# Changing a minibinder against D,D-heptose 1,7-bisphosphate phosphatase

The target is D,D-heptose 1,7-bisphosphate phosphatase from Planctomycetota.

Target sequence: MTHRQQQAAFLDRDGTVIEDAGYLATLDDIRFLPGAILAIKRLNDAGFLVVIATNQSGVARGYFSESFVLDVHEAMNRQLRSHGAHFDGLYYCPHHVDGSVAEYSRPCECRKPKTGMFQLATRLLGPFSQPSYMFGDRESDMEFARSADLRPCFIGSHRPEIGDVFCHAASLADAVDFVFTAR

Starting binder, the first baseline: MISFEELVEIVRKGIEKNFGLFLEVDEEEFKEWVKELYNILVEHGAEAVASEKFKKRARVFMYRVLNGLYEYAKELYKKLLKYLEKKVKEAEK

The two are predicted to dock like this:
């Protein structure tokens, strides 16, 4: 009896996979960043589990519901599947201590850089083969990666003061290219 | 009218029947999530189990319980809704 473990690619959503629109107001505002869909397809084809882990404080701030976050993720996955790509897991944190909606305006274990979303993904999709990766455009994503023993891949055109990362690239596409080339 | 404790057990059994294995979820959090569903039924009657409001809340509930297995949760919450509609109506008799 063999149990096959897979590598995982954890992705932030806003600023990594789709444009950061601040607080998305409508599904028509979803814009995949250049090369993001193809990068995800390359990860899929290479046998990676592709997992979204996103902080969505707009829920705590009352700007949109959790149901809307799920609508966004369904629309994103529908666009991916039309190009032969997909997500294997989608996780979000609706909390923020500074929010205005009492249900969500409290400490939690799921808001990055805390690793609650990684722990949830591991229970259902893991354990993951090493190395596994986290791609994101914020320091909280890099800290999340380090705490979860994921290789931190920073996405951004600027040079951040964020400590050591495995990869720094201008886009998800470039970062994924680096991961496959540096093998 | 179905009681809160009856709804908790109906929901638990519905999840176990469709998954075969109940995910580790804090019991108090689970009950809080079920209470959100129950309050809709208290406010709008048992027929609300078929309403868009209940359906949206049940979708979020299933994502919490399934911890983000989106594709599987989409089909499973539909099975849960059918099960709840049947069991809530049975409890009204």
């Amino acid at each position: 009896m063999t149990h096959r473990q897979q590598q995982a690619a954890f992705l932030d959503r806003d600023g990594t996979v789709i444009e950061d629109a601040g607080y998305l107001a409508t599904l028509d505002d979803i814009r995949f960043l250049p090369g993001a869909i193809l990068a995800i397809k390359r990860l899929n084809d290479a046998g990676f589990l592709v997992v979204i882990a996103t902080n969505q404080s707009g829920v705590a701030r009352g700007y949109f519901s959790e149901s809307f976050v799920l609508d966004v993720h369904e629309a994103m996955n529908r666009q991916l599947r039309s190009h032969g790509a997909h997500f294997d897991g989608l996780y979000y944190c609706p909390h923020h201590v500074d929010g205005s909606v009492a249900e969500y305006s409290r400490p939690c274990e799921c808001r990055k850089p805390k690793t609650g979303m990684f722990q949830l993904a591991t229970r259902l999709l893991g354990p993951f083969s090493q190395p596994s990766y986290m791609f994101g455009d914020r320091e909280s994503d890099m800290e999340f990666a380090r705490s979860a023993d994921l290789r931190p891949c920073f996405i951004g055109s600027h040079r951040p003061e964020i400590g050591d990362v495995f990869c720094h690239a201008a886009s998800l596409a470039d970062a994924v290219d680096f991961v496959f080339t540096a093998r | 009218m179905i009681s809160f404790e009856e709804l908790v057990e109906i929901v638990r059994k519905g999840i176990e029947k469709n998954f075969g294995l109940f995910l580790e979820v804090d019991e108090e959090e689970f009950k809080e999530w079920v209470k959100e569903l129950y309050n809709i039924l208290v406010e709008h009657g048992a027929e609300a189990v078929a309403s868009e409001k209940f359906k949206k809340r049940a979708r979020v509930f299933m994502y919490r319980v399934l911890n983000g297995l989106y594709e599987y949760a989409k089909e499973l919450y539909k099975k849960l809704l059918k099960y709840l509609e049947k069991k809530v109506k049975e409890a009204e008799k």

All structures and binding effects here are computed, and none is measured.

## Design 1: R59E + N67Y

Binder R59, in helix 4, packs against target L70 and forms salt bridges with D71 and E74. Binder loop residue N67 hydrogen-bonds to target Y91 and the L120 backbone, and touches L124. Does predicted binding go up, go down or stay flat?

Result: Down, sharply. No reliable pose emerges. Glutamate probably repels the acidic pair, and tyrosine may be too large for the asparagine's place.

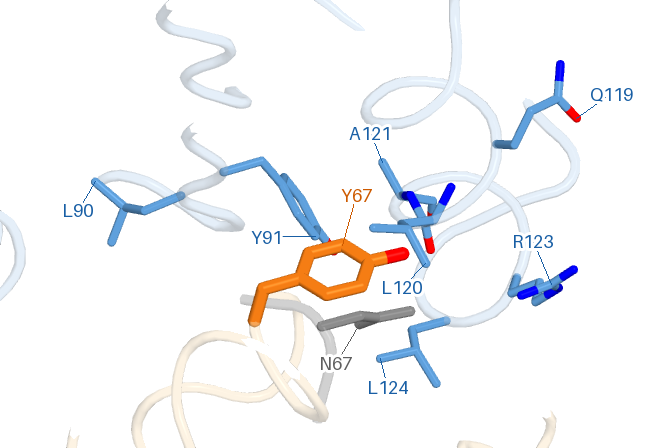
N67Y overlaid on the baseline pose near target Y91, L120 and L124, with the old side chain gray, the new one orange and target residues blue. These views use one predicted model apiece and draw its polar contacts as dashes; the text counts only contacts that most of the models share.

## Design 2: R59F + E71P

Binder R59 pairs with target D71 and E74, while binder loop residue E71 hydrogen-bonds to target N77. Is predicted binding preserved?

Result: No, it is greatly reduced. The model cannot place the binder confidently. Phenylalanine cannot form salt bridges, and proline may distort the loop.

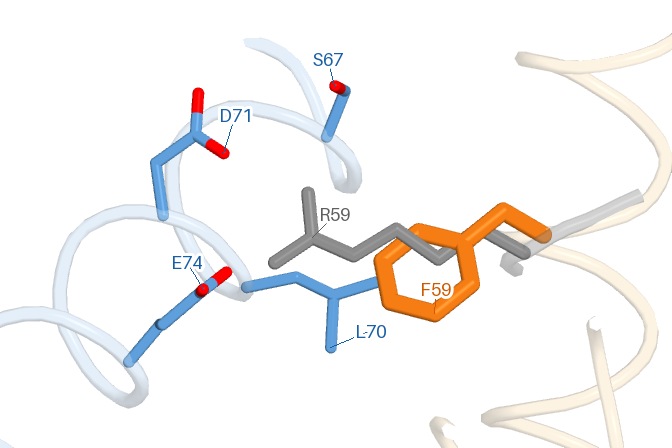
R59F beside target L70, D71 and E74.

## Design 3: V60I + N67S

Binder V60, in helix 4, rests against target E66, and binder N67 bonds to target Y91 and L120. Going by the prediction, would I regret ordering this?

Result: Probably; modelled binding gets worse. The pose is uncertain. Serine may be too short to reach the L120 backbone, or isoleucine may crowd E66.

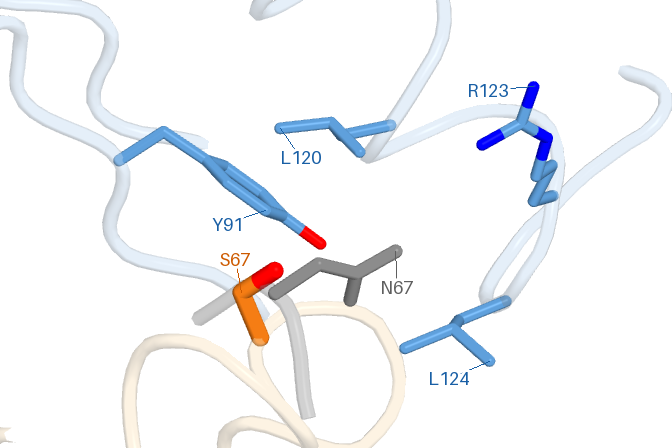
N67S overlaid on the baseline pose near target Y91, L120 and L124.

## Design 4: L66Q + N67V

Binder L66, in helix 4, only grazes target L124, while its neighbor N67 bonds to target Y91 and L120. Would these changes make the binder better?

Result: Probably not; predicted binding looks worse. There is no dependable pose. Valine's side chain cannot hydrogen-bond, and glutamine may weaken the helix's hydrophobic packing.

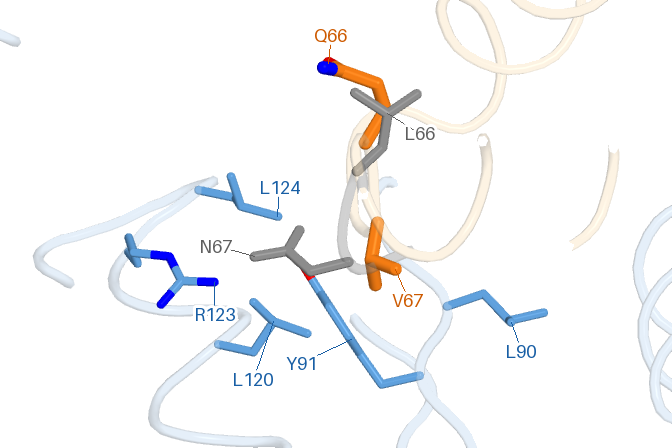
L66Q and N67V near target Y91, L120 and L124.

## Design 5: E24V + R57A + L66A

These binder residues make only glancing contacts: loop residue E24 with target R123, helix 4's R57 with target E66 and Y104, and L66 with target L124. Is predicted binding up, down or flat?

Result: Down. The binder finds no clear position, and such faint contacts do not explain why. L66 might be supporting the binder's own fold.

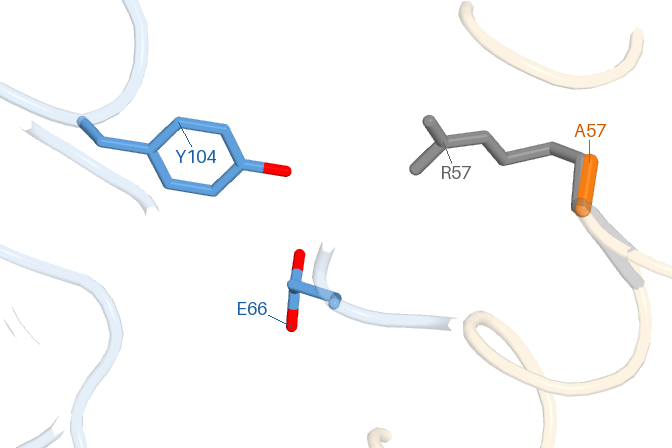
R57A beside target E66 and Y104.

## Design 6: L66K + L69V

Binder L66 brushes target L124, and binder loop residue L69 packs against it. Does the variant keep its predicted binding?

Result: No, it falls steeply. No trustworthy pose is found. Every L66 replacement so far accompanies a loss, suggesting that leucine matters here, though the shorter valine may contribute.

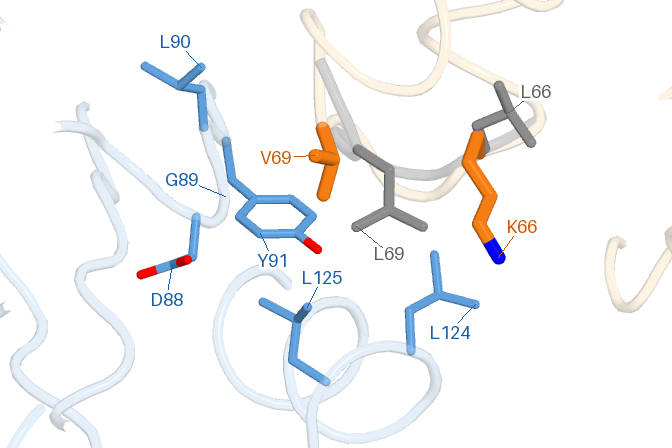
L66K and L69V overlaid on the baseline pose near target Y91, L124 and L125.

## Design 7: G68Q + E71S

Binder loop residue G68 lies lightly against target L90 and Y91, and binder E71 bonds to target N77. Is this an order the prediction would make me regret?

Result: Probably; modelled binding gets much worse. The placement is unresolved. A side chain at 68 may keep the loop away from the target's strand, although the effect of serine cannot be separated out.

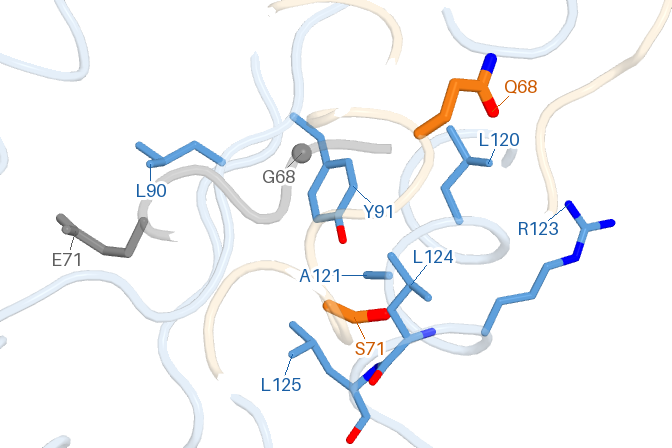
G68Q and E71S overlaid on the baseline pose near target L90, Y91 and L124.

## Design 8: R59K + N67E

Binder R59 pairs with target D71 and E74, and binder N67 bonds to target Y91 and the L120 backbone. Would this pair improve the binder?

Result: Probably not; predicted binding looks far worse. No convincing pose appears. Lysine keeps the positive charge, so glutamate is the likelier culprit: unlike asparagine, it cannot donate a hydrogen bond to a backbone carbonyl.

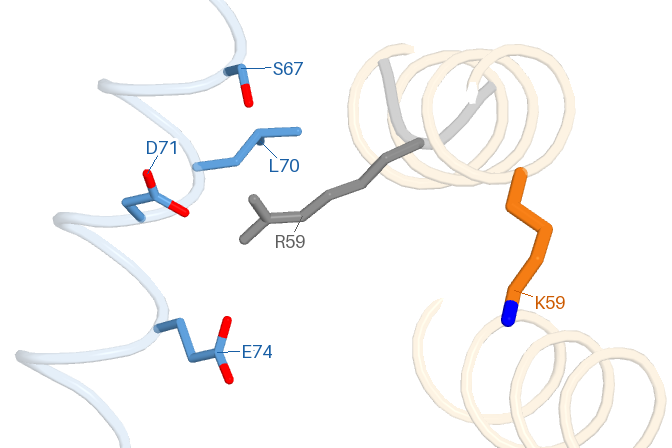
R59K overlaid on the baseline pose beside target L70, D71 and E74.

## Design 9: E36A + R57E + L69M

Binder E36, in helix 2, sits near the like-charged target E103. Binder R57 skims target E66 and Y104, and binder L69 packs against target L124. Up, down or flat for predicted binding?

Result: Flat, so the baseline stays. A36 and E57 make no lasting target contact, M69 still packs against L124, and binder N67 loses a hydrogen bond to Y91. These positions seem tolerant, though gains and losses could be cancelling.

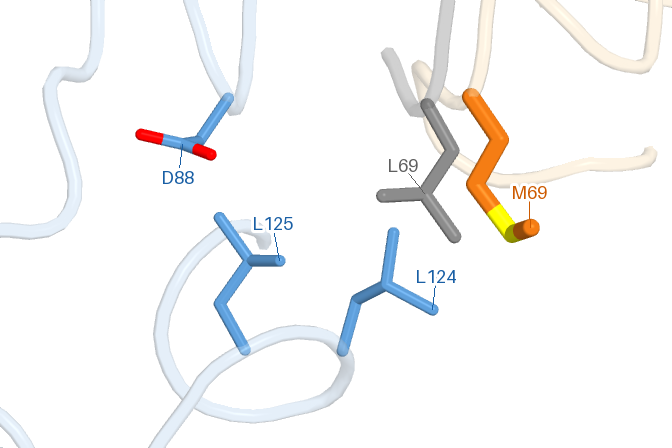
L69M beside target D88, L124 and L125.

## Design 10: R59T + Y70L

Binder R59 contacts target L70, D71 and E74, and binder loop residue Y70 leans on that same E74. Is binding preserved in the model?

Result: No, it is much reduced. The pose is unreliable. Threonine lacks the charge and reach to engage the acidic pair, a plausible cause, and leucine also alters the loop's packing.

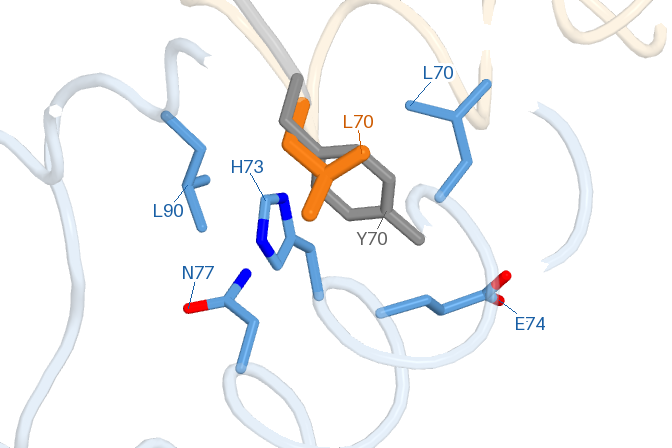
Y70L near target L70, E74, N77 and L90.

## Design 11: R59Y + Y63F + L69N

Binder R59 forms salt bridges with target D71 and E74. Binder Y63, also in helix 4, packs against target L70, and binder L69 against target L124. Would I regret this order, judging by the model?

Result: Probably; predicted binding gets worse. The model settles on no firm pose. Losing the charge at 59 is again a suspect, but the missing hydroxyl at 63 or the polar residue at 69 could contribute.

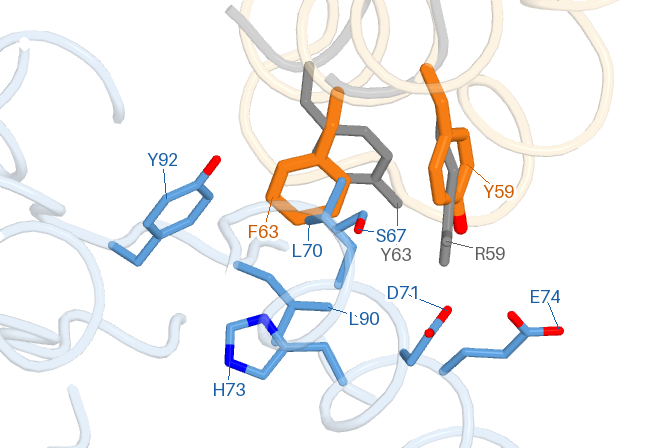
R59Y and Y63F near target L70, D71, E74 and Y92.

## Design 12: R64K + N67Q + G68A

Binder R64, in helix 4, forms a salt bridge with target E66. Binder N67 bonds to target Y91 and L120, and binder G68 grazes target L90 and Y91. Would these changes make a better binder?

Result: Probably not; predicted binding looks much worse. No pose is dependable. Each change is chemically mild, but a longer amide and an added methyl may be too much for a closely fitted loop.

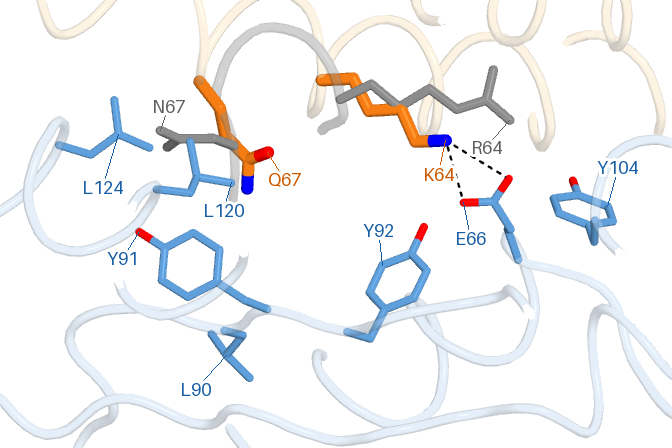
R64K and N67Q near target E66, Y91 and L120.

## Design 13: R59K + L69N + K74F

Binder R59 contacts target L70, D71 and E74, and binder L69 packs against target L124. Binder K74, in helix 5, forms a salt bridge with target E74. Does predicted binding rise, fall or hold?

Result: It rises, and this becomes the baseline. K59 keeps arginine's contacts, N69 still touches L124, and F74 packs against target L70 and E74. Binder Y70 gains hydrogen bonds to target N77 and the F87 backbone, while N67 loses a bond to Y91 and its packing against L124.

Aromatic packing may be worth more than the exposed salt bridge it replaces, though no change is isolated. The outcome also suggests that R59K and L69N are not the main problems in designs 8 and 11.

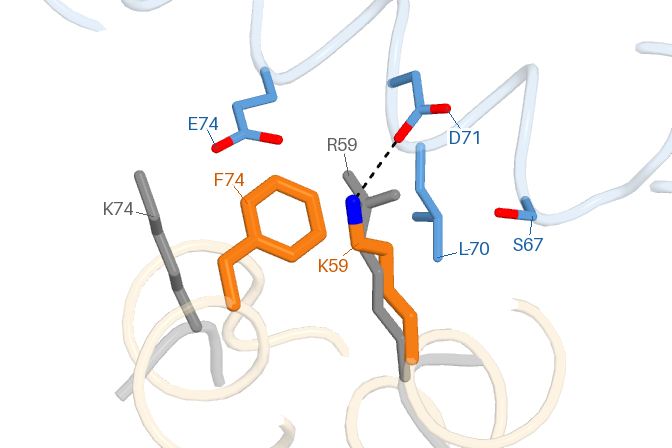
R59K and K74F beside target L70, D71 and E74.

## Design 14: E36H + Y63M + G68F

In the new baseline, binder E36 is near target E103. Binder Y63 packs against target L70 and Y92 and hydrogen-bonds to the L90 backbone, and binder G68 brushes target L90, Y91 and L124. Is predicted binding preserved?

Result: No, it drops heavily. The binder cannot be placed with confidence. Methionine lacks tyrosine's ring and hydroxyl, and phenylalanine probably crowds the target's strand.

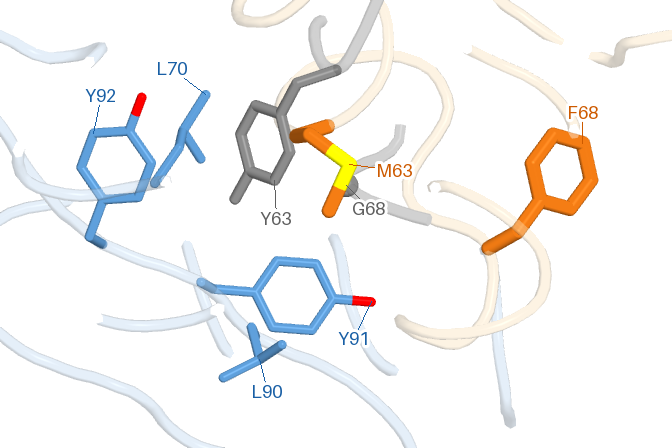
Y63M and G68F near target L70, L90, Y91 and Y92.

## Design 15: Y70T + A73L

Binder Y70 bonds to target N77 and the F87 backbone and packs against N77, G89 and L90. Binder A73, in helix 5, has no consistent target contact. On the prediction, would I regret ordering this?

Result: No, modelled binding improves greatly, and both changes are kept. T70 retains the N77 bond and L90 packing, and L73 reaches target L70. Binder G68 gains a backbone-to-backbone hydrogen bond with L90. Binder K59 gains a bond to target S67 but loses its E74 salt bridge, and binder E71 lets go of N77.

The smaller threonine may let the loop settle against the strand while leucine extends the hydrophobic contact, but their shares are unknown.

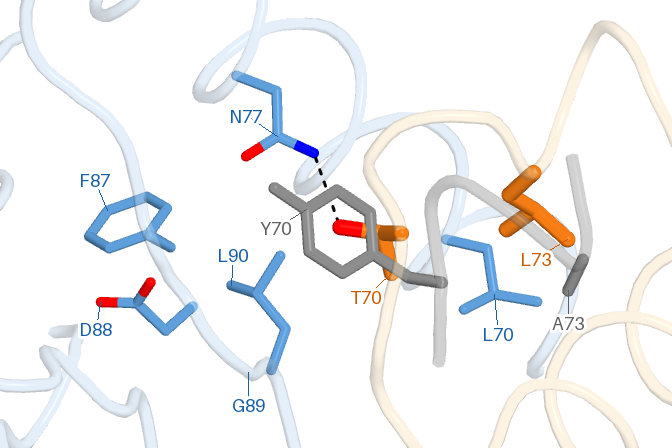
Y70T and A73L near target L70, N77, F87 and L90.

## What the target wants

Design 15 is the best overall, with a confidently modelled interface and predicted binding far better than the start. It carries R59K, L69N, Y70T, A73L and K74F.

Final binder: MISFEELVEIVRKGIEKNFGLFLEVDEEEFKEWVKELYNILVEHGAEAVASEKFKKRAKVFMYRVLNGNTEYLFELYKKLLKYLEKKVKEAEK

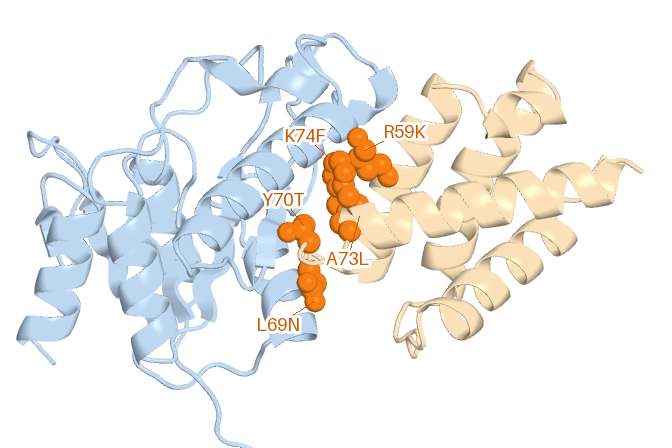
The whole final complex, with the target pale blue, the binder pale orange and the side chains that differ from the start shown as orange spheres.

The predictions favor long, positive side chains facing the target's acidic residues: binder K59 at D71, R64 at E66, and the seemingly less essential R57 at E66 and E103. They also favor hydrophobic packing on and around target L70, from binder Y63, L73 and F74, with the tyrosine also bonding to the L90 backbone.

In the binder's loop, they favor asparagine at 67 for target Y91 and L120, glycine at 68 against L90, and a small polar threonine at 70 for N77. Position 69 accepts leucine, methionine or asparagine against target L124.

They argue against removing the positive charge at 59 or replacing binder Y63, L66, N67 or G68. Every such design loses predicted binding, although each also carries other changes, so these warnings remain inferences.